# Designing a minibinder against a methyltransferase type 11 domain-containing protein

Tryptophan is the residue to notice first here: three of them lie in the strands of the target site, offering broad aromatic surfaces that a binder can cover. The target is a methyltransferase type 11 domain-containing protein from a Deltaproteobacteria bacterium, and the binder is a 71-residue minibinder. All structures, and all effects on binding, come from computer prediction rather than from any laboratory test.

Target sequence: MNFGLLHLSSPKTALAEAYRIIRPGGWYGFTIWAPPDKSPGNRIVEEAVKKHANFNVQLPQGPDYFAFGNPEECRTALGKVGFNNKSLVFRSVTVEWKIPTVSFLFESERDAGVRTAAILAAQKPEVNIAIKNQIQRSVYAYAKDDGFVIPFTAHIVAAQAL

Starting binder sequence: MSSKKLKDFKIEFRLETKNGNYADFVAISPFGEFNFGEFDTDDKEDVEEIIEQLEKLIKNQFDIFTKAYES

This is the structural model for those sequences.
Amino acid sequence: MNFGLLHLSSPKTALAEAYRIIRPGGWYGFTIWAPPDKSPGNRIVEEAVKKHANFNVQLPQGPDYFAFGNPEECRTALGKVGFNNKSLVFRSVTVEWKIPTVSFLFESERDAGVRTAAILAAQKPEVNIAIKNQIQRSVYAYAKDDGFVIPFTAHIVAAQAL
Amino acid sequence: MSSKKLKDFKIEFRLETKNGNYADFVAISPFGEFNFGEFDTDDKEDVEEIIEQLEKLIKNQFDIFTKAYES
């Protein structure tokens, strides 16, 4: 069984594959980041990348976050592939991520992100510096105690196969 | 590339019915596989417990990542 079906480039294909694998009556679920306007940590990174990055380079395909931005979008997407859309579970979880330095968000995305790391690797050094600087400026607004506390919001989505 | 990815912090799970309405709950994350045991898929309280465990897992992954990244 393939790990992380949601890492495929097509959310529709990933959901259809999950439906095919799950026995009737079984549940399938996943987590995904909330859209940037509902997740400050993701918004900080997304805005910096969008402002400075050159997207005229080869990039890996990633999931379409907006396909799962609210319960009705999730119900529609899961229902189209055969899941019982009346069974939908949709929850939002906000994590207050405590980080030690103003640069930690950029460094973690560069080193441990998937799509963001690929985008950054494809950019000229001066673009990477500009993205880093904007992220760090945005992170200063989240200073608390000896470090920074940045909210990230994820959606938990699940449905039962018919 | 790096074997530790924050954006791979996506948890995929399934409950598969075997012999009626019971199934194993298994969560799969970039940091490992977690087996939470057998649940009754028709019991709303069991489904809610699964959701609560996923919330805890999400919160814990940030702490685990931060400590591992600094080490």
């Amino acid at each position: 069984m393939n790990f992380g079906l949601l890492h495929l480039s097509s959310p529709k294909t990933a959901l259809a594959e999950a439906y095919r694998i799950i026995r009737p009556g079984g549940w399938y679920g996943f987590t995904i980041w909330a859209p940037p306007d509902k997740s400050p940590g993701n918004r900080i990174v997304e805005e910096a990348v969008k402002k400075h990055a050159n997207f005229n380079v080869q990039l890996p395909q990633g999931p379409d976050y907006f396909a799962f931005g609210n319960p009705e979008e999730c119900r529609t997407a899961l229902g189209k592939v055969g899941f019982n859309n009346k069974s939908l579970v949709f929850r939002s979880v906000t994590v207050e991520w405590k980080i030690p330095t103003v640069s930690f968000l950029f460094e973690s995305e560069r080193d441990a992100g998937v799509r963001t790391a690929a985008i950054l690797a494809a950019q000229k050094p001066e673009v990477n510096i500009a993205i880093k600087n904007q992220i760090q400026r945005s992170v200063y607004a989240y200073a608390k105690d000896d470090g920074f506390v940045i909210p990230f919001t994820a959606h938990i989505v699940a449905a039962q196969a018919l | 590339m790096s074997s530790k990815k924050l954006k791979d912090f996506k948890i995929e799970f399934r409950l598969e019915t075997k012999n009626g309405n019971y199934a194993d709950f298994v969560a799969i994350s970039p940091f490992g596989e977690f087996n939470f045991g057998e649940f009754d898929t028709d019991d709303k309280e069991d489904v809610e417990e699964i959701i609560e465990q996923l919330e805890k897992l999400i919160k814990n992954q940030f702490d685990i990542f931060t400590k591992a990244y600094e080490s």

The target's tryptophans are Trp27, Trp33 and Trp97. In the starting model, the binder's first strand pairs with the target through Ile11, Phe13 and Leu15, which meet Thr31, Gly29 and Trp27. The binder's helix, from about Ile51 to Glu70, crosses Arg91, Ile156, Trp33, Trp97 and Phe104. Each trial below changes the best design so far, the incumbent.

Trial 1. How does the starting design respond to K18D + S29I + I51D + F62V? Predicted binding is greatly reduced, so the starting design remains the incumbent. In it, the binder's Ile51 packs against the target's Val89, Arg91 and Ile156, and Phe62 against Trp33, Val95, Trp97 and Phe152, while Lys18 and Ser29 have no lasting target contact. The variant's placement is too uncertain to read new contacts. A charged Asp51 probably suits Ile156 poorly, but the four substitutions are not separated.

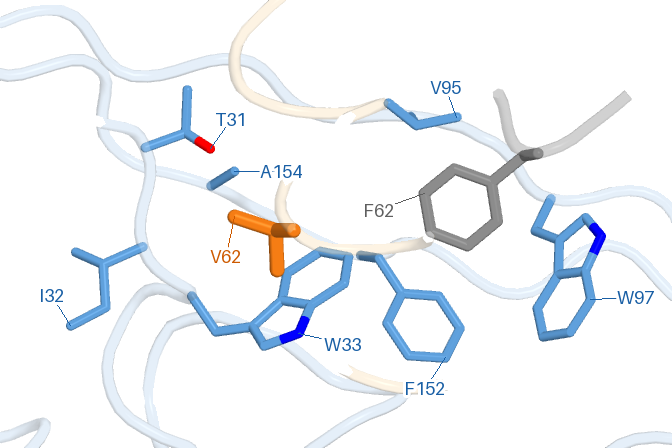
F62V laid onto the earlier pose, with the old side chain gray, the new one orange and target residues, including Trp33, Trp97 and Phe152, blue. The close-ups each come from a single predicted structure, whose polar contacts are dashed; some don't hold up in repeat predictions, and the text doesn't count them.

Trial 2. What if the binder's loop and helix change together, through K10R + E55S? Predicted binding is unchanged, and the incumbent stays. Lys10 only grazes the target's Leu6, His7 and Thr31, whereas Arg10 packs against Leu6, His7 and Tyr65. On the helix, Glu55 packs against Val93, but Ser55 makes only light contact with Val93 and Ile156. A gain at 10 may be offsetting a loss at 55.

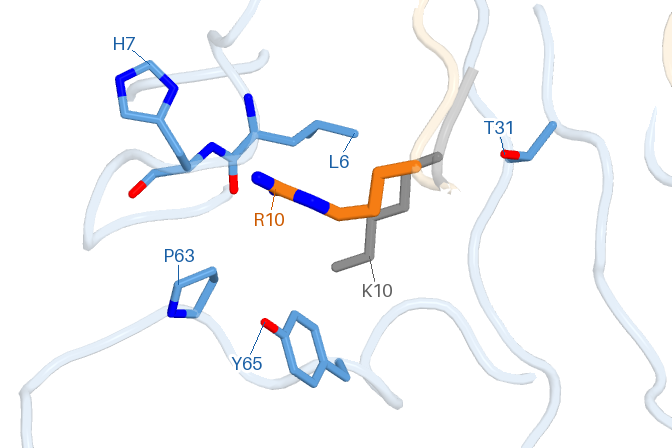
K10R beside the target's Leu6, His7 and Tyr65.

Trial 3. And if the same loop position receives a nonpolar residue, K10I? This substitution is computed to be highly favorable, and K10I is carried forward in a new incumbent. Where Lys10 had only light contacts, Ile10 packs against the target's Leu6 and Tyr65. Nearby on the helix, the binder's Phe65 gains contact with Phe104 while Glu70 loses it. Because K10I is alone, the gain belongs to it, probably because a nonpolar side chain suits Leu6 better than a charged one.

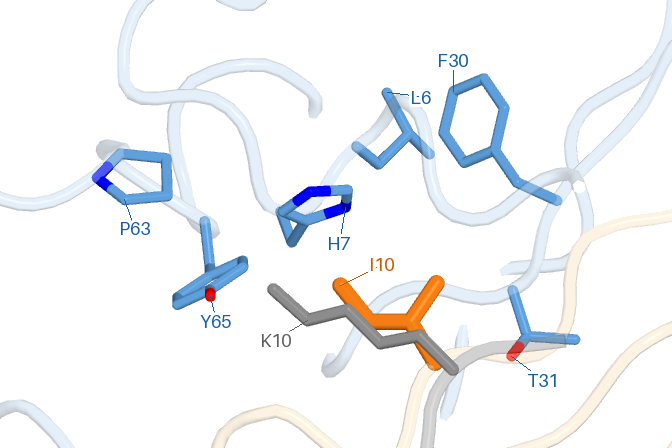
K10I beside the target's Leu6, His7 and Tyr65.

Trial 4. Can the new incumbent absorb K5E + F9Y + L54V + F62I? The set is predicted to be severely damaging, and the incumbent stays. Glu5 makes hydrogen bonds along Ala112 and Val114 but lies close to the target's Glu109, a like charge. Tyr9 gives up Phe9's packing on Trp33. Val54 still packs against Ile156, as Leu54 did, and Ile62 keeps Trp33, Val95 and Trp97 but loses Phe152. Repulsion between Glu5 and Glu109 may contribute, though nothing here isolates it.

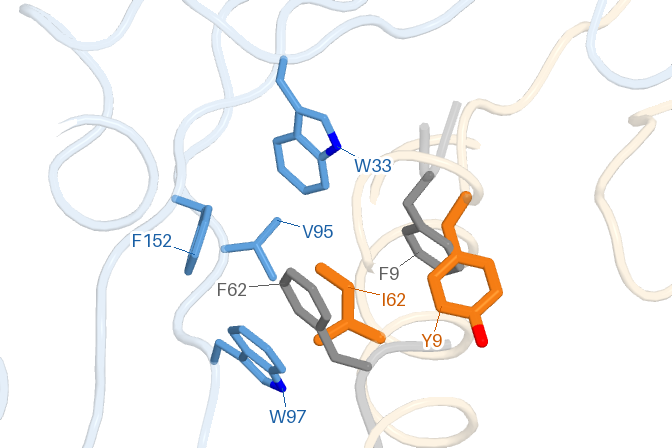
F9Y and F62I near the target's Trp33, Val95, Trp97 and Phe152.

Trial 5. What follows from I28F + E70L, one substitution in the second strand and one near the helix end? Predicted binding is improved, and both are carried forward. Phe28 has no lasting target contact, whereas Ile28 packed against Phe3. Leu70 keeps Glu70's packing on Pro100 and adds Phe104, although the binder's Phe65 loses Phe104. Replacing a charge with a nonpolar side chain beside Pro100 and Phe104 is a plausible reason, but the pair is not separated.

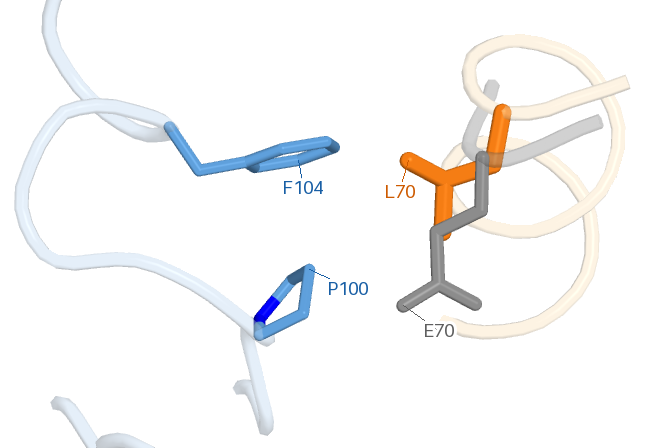
E70L beside the target's Pro100 and Phe104.

Trial 6. How does K4D + L54E + F62Y + Y69F fare? Predicted binding is weaker, and the incumbent stays. The modelled pose itself changes. Asp4 loses Lys4's light touch on Asp111 and Ala112; Glu54 keeps Ile156 and gains a hydrogen bond to Thr31; Tyr62 loses Phe152. Phe69 still packs along Phe104, Glu107 and Asp111, but Tyr69's hydrogen bonds to Asp111 and the backbone of Glu107 disappear. Phenylalanine has no hydroxyl group to replace them, which may be part of the cost.

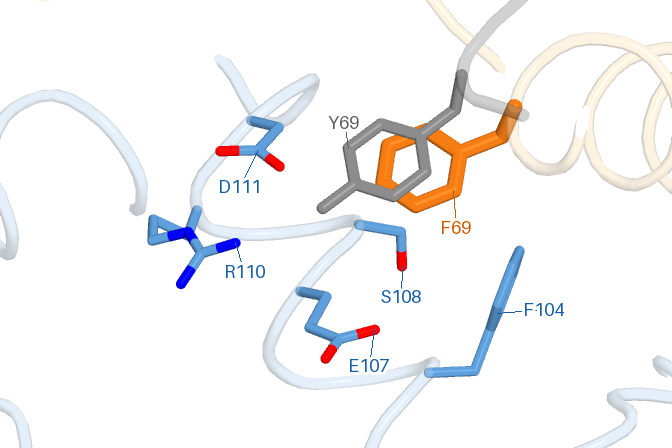
Y69F beside the target's Phe104, Glu107, Ser108 and Asp111.

Trial 7. Is there anything to gain from V26I + I51F? Predicted binding is unchanged, so neither substitution is carried forward. Position 26 has no lasting target contact with either residue. On the helix, Ile51 packs against the target's Arg91 and Ile156, and Phe51 adds Val89. Elsewhere, the binder's Lys7 loses Ser108 and Ala112, which may offset the larger ring's extra contact.

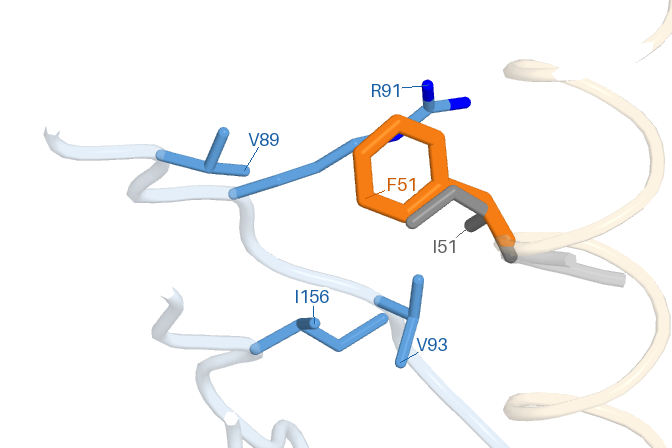
I51F beside the target's Val89, Arg91 and Ile156.

Trial 8. What does F9L + I10S + S29T + F62K do? The combination is computed to be unfavorable, and the incumbent stays. Leu9 loses Phe9's contact with Trp33. Ser10 still packs against Leu6, and position 29 remains without a lasting target contact. Lys62 keeps Trp33, Trp97 and Phe152 but drops Val95. Small, polar Ser10 is probably a poorer partner for Leu6 than Ile10, though its share of the loss is unknown.

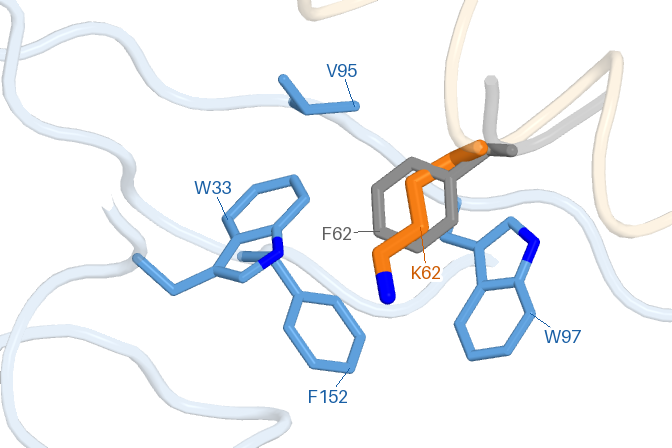
F62K, one of four substitutions made together, near the target's Trp33, Val95, Trp97 and Phe152.

Trial 9. And F62K by itself? Predicted binding is reduced, and Phe62 stays in the incumbent. Lys62 again keeps Trp33, Trp97 and Phe152 while losing Val95. Around it, the binder's Asp8 gains a hydrogen bond to Trp33 but comes near Glu109, a like charge, and Phe9 lets go of Trp33. In this version of the binder, exchanging an aromatic ring for a charge among aromatic neighbors likely costs more than it returns.

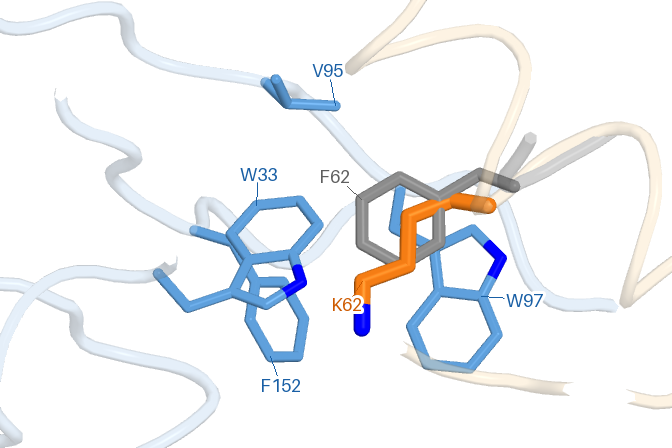
F62K as a single substitution near the target's Trp33, Val95, Trp97 and Phe152.

Trial 10. Does the picture differ for F28I + T41I + I51F + F62K? Predicted binding is stronger, and all four are carried forward, with position 28 returning to its starting residue. Ile28 has no lasting target contact, and Ile41 touches Trp27 as lightly as Thr41 did. Phe51 packs against Val89, Arg91 and Ile156. Lys62 packs against Trp33, Trp97 and Phe152, and its backbone hydrogen-bonds to Trp97. Since F62K alone was unfavorable, its partners presumably compensate; Phe51's added contact with Val89 is one candidate.

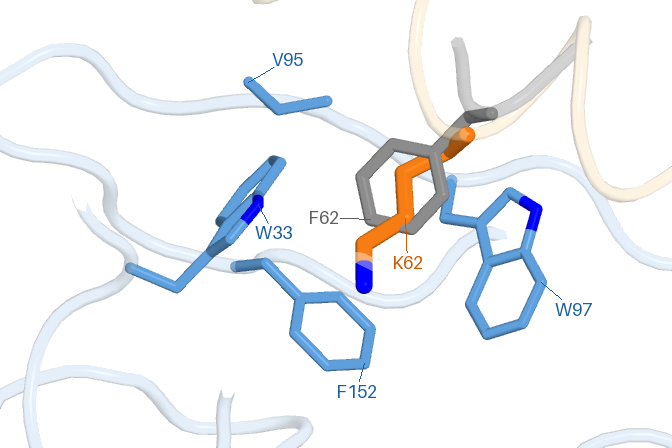
F62K, made with three other substitutions, near the target's Trp33, Val95, Trp97 and Phe152.

Trial 11. What becomes of the incumbent under I10L + F51D + K59L + D63L? Predicted binding is far weaker, and the incumbent stays. Leu10 packs against Leu6, Ile32 and Tyr65, and Leu59 against Val95, while position 63 remains without a lasting contact. Asp51 forms a salt bridge with Arg91 but no longer packs on Val89 or Ile156. That bridge may not repay the lost nonpolar contact, although the other substitutions could share the blame.

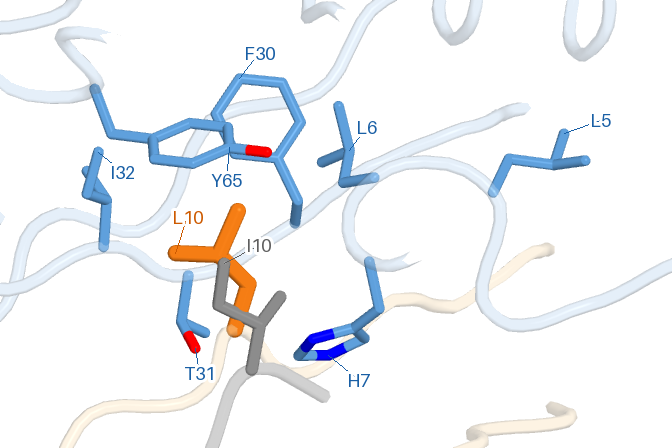
I10L beside the target's Leu6, His7, Ile32 and Tyr65.

Trial 12. Could E16I + F51M serve instead? The pair is predicted to be severely damaging, and the incumbent stays. Position 16 has no lasting target contact before or after. Met51 keeps Val89 and Arg91 but loses Ile156. The binder's Gln61 also loses its hydrogen bond to Trp33, and Tyr69 its bond to the backbone of Glu107. Losing the aromatic ring at 51 may matter, but these contacts do not fully explain so large a drop.

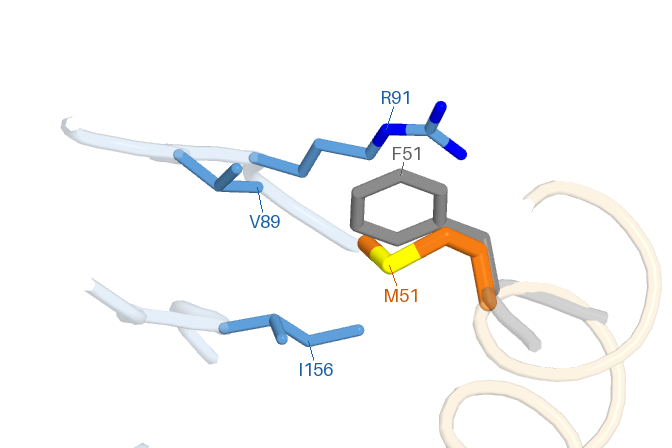
F51M beside the target's Val89, Arg91 and Ile156.

Trial 13. What about E16F + F51Y + K62Y + F65T? Predicted binding is greatly reduced, leaving the incumbent in place. Phe16 only brushes Ile22, and Tyr51 keeps all of Phe51's partners. Tyr62 holds Lys62's contacts and adds Val95. Thr65, however, packs only against Trp97, where Phe65 also reached Phe104, Ser108 and Ala112. The smaller side chain at 65 is the clearest loss, though not an isolated cause.

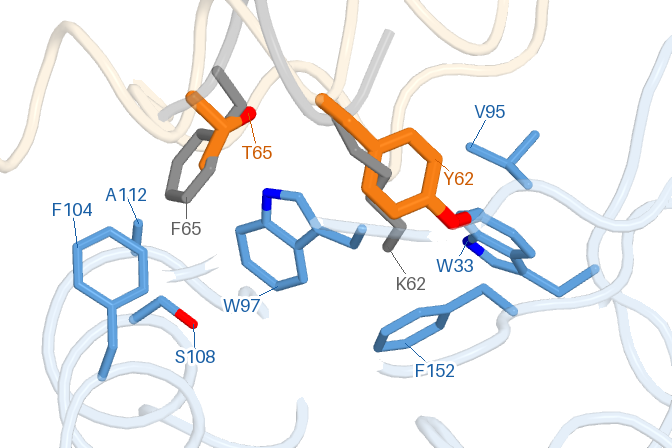
K62Y and F65T near the target's Trp33, Trp97, Phe104, Ser108 and Ala112.

Trial 14. How does the helix take F51L + L54N + Q61E + L70Y? This set is computed to be highly unfavorable, and the incumbent stays. Before the change, Phe51 packs against Val89, Arg91 and Ile156, Leu54 against Ile156, and Leu70 against Phe104, while Gln61 packs on and hydrogen-bonds to Trp33. The variant has no dependable placement, so its contacts cannot be compared. Polar Asn54 may suit Ile156 poorly, but that remains a guess.

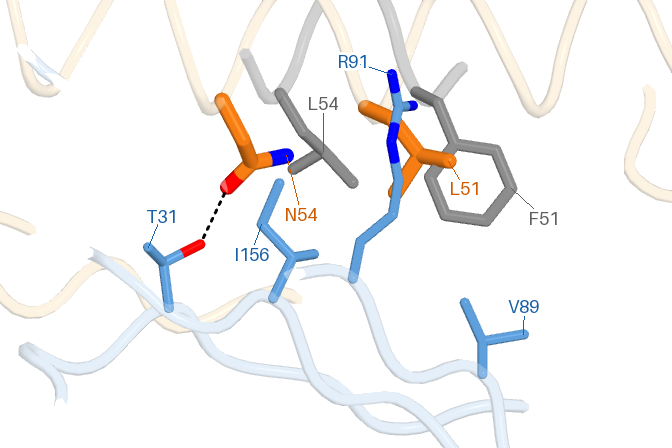
F51L and L54N near the target's Val89, Arg91 and Ile156.

Trial 15. What does E16Q do on its own? Predicted binding is weaker, and Glu16 stays. Gln16 actually gains packing on the target's Ile22 and Arg23, where Glu16 had no lasting contact. Farther away, Asp8 loses Trp33, Ile10 loses His7, and Gln61 loses its hydrogen bond to Trp33. Removing a negative charge near Arg23 may also hurt, though the contacts do not settle it.

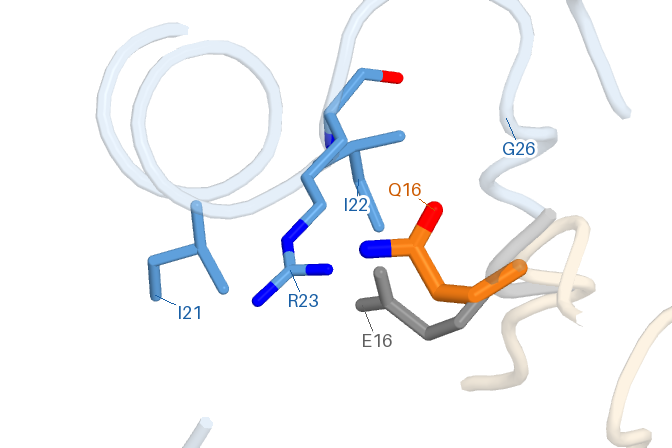
E16Q beside the target's Ile22 and Arg23.

Trial 16. Are K7R + L15F + I58L + K59S acceptable together? They are predicted to be severely damaging, and the incumbent stays. Arg7 keeps the salt bridge with Glu109 but loses Lys7's packing on Ser108, Ala112 and Gly113. Phe15 retains both backbone pairing and packing with Trp27. Leu58 exchanges Ile156 for Val95, and Ser59 only skims Val95. Reduced packing is a likely contributor, with no single substitution identified.

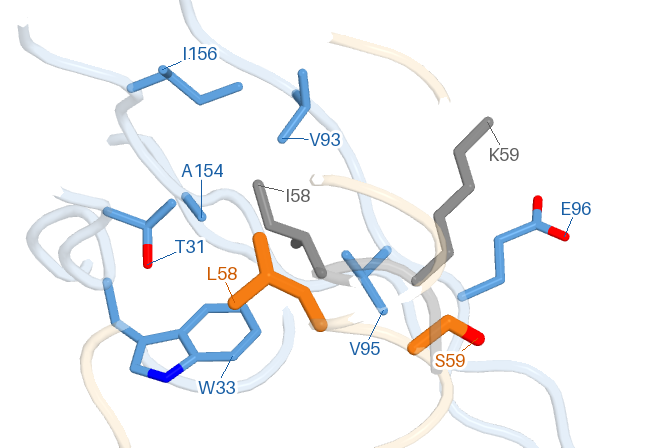
I58L and K59S near the target's Trp33, Val95 and Ile156.

Trial 17. What happens when D8E + F13G alters the loop and first strand? Predicted binding falls sharply, and the incumbent stays. The pose shifts. Glu8 loses Asp8's packing on Trp33, and Gly13 loses the backbone pairing with Gly29 as well as packing on Phe30, Ile156 and Ala158. Lys4 and Lys7 lose contacts too. Glycine has no side chain with which to replace Phe13's packing, a probable part of the problem.

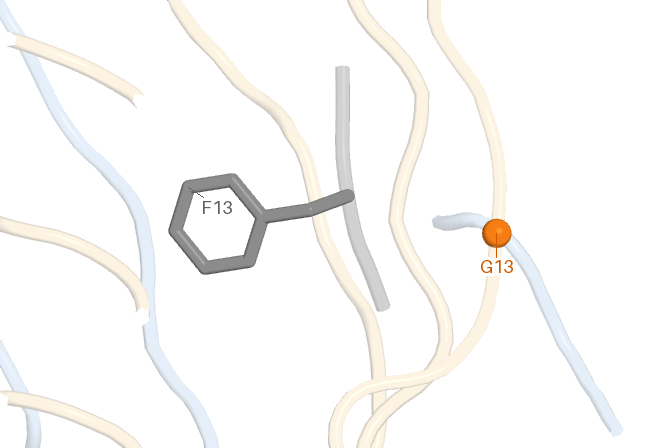
F13G, with the old binder laid onto the new pose and no target residue close enough to be drawn.

Trial 18. Finally, what of K4Y + D8Y + F51L + K62R? Predicted binding is far weaker, and the incumbent stays. Tyr4 barely meets Ala112, and Tyr8 leaves Trp33 for Tyr65 and Val114. Leu51 keeps Arg91 but loses Val89 and Ile156. Arg62 preserves all of Lys62's contacts, including the backbone hydrogen bond to Trp97. The smaller, nonaromatic side chain at 51 may be costly, but the substitutions are not separated.

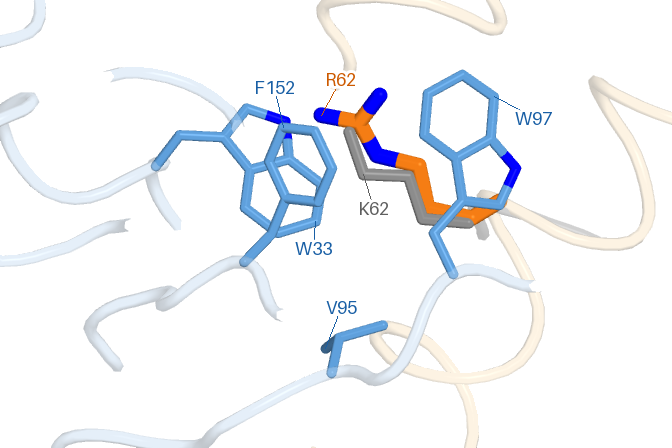
K62R near the target's Trp33, Val95, Trp97 and Phe152.

The best design overall is the incumbent from trial 10, with much stronger predicted binding than the start. It carries K10I + T41I + I51F + F62K + E70L.

Final binder sequence: MSSKKLKDFIIEFRLETKNGNYADFVAISPFGEFNFGEFDIDDKEDVEEIFEQLEKLIKNQKDIFTKAYLS

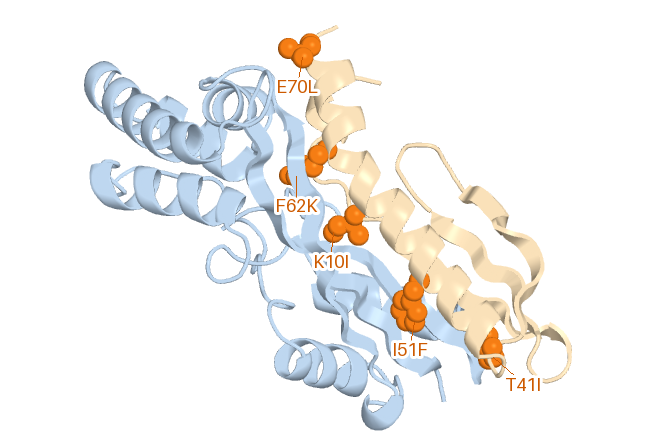
The whole final complex, with the target pale blue, the binder pale orange and side chains that differ from the start shown as orange spheres.

What, then, does this target want from a binder? The predictions favor a first strand that keeps its backbone pairing with Trp27, Gly29 and Thr31, with a nonpolar side chain such as Phe13 over Ile156 and Ala158. At position 10, isoleucine has the clearest support, because K10I was tested alone; serine and leucine appeared only in losing combinations.

Along the helix, the final model uses Phe51 against Val89, Arg91 and Ile156, Leu54 against Ile156, Phe65 against Trp97 and Phe104, and Leu70 against Phe104. Asp, Leu, Met and Tyr at 51 all came in losing sets, so aromaticity alone does not guarantee a good result. Polar partners matter too: Gln61 meets Trp33, Tyr69 meets Asp111 and the backbone of Glu107, and Lys7 pairs with Glu109.

Position 62 calls for caution. Lysine belongs to the best design, yet F62K alone was unfavorable in an earlier version, so its value seems to depend on its surroundings. Keeping Glu16 is also favored, since E16Q alone weakened the prediction despite adding contacts.

The predictions advise against placing acidic residues at 51, trimming Phe13 or Phe65, and adding negative charge near Glu109, though these warnings come from combined substitutions and remain tentative.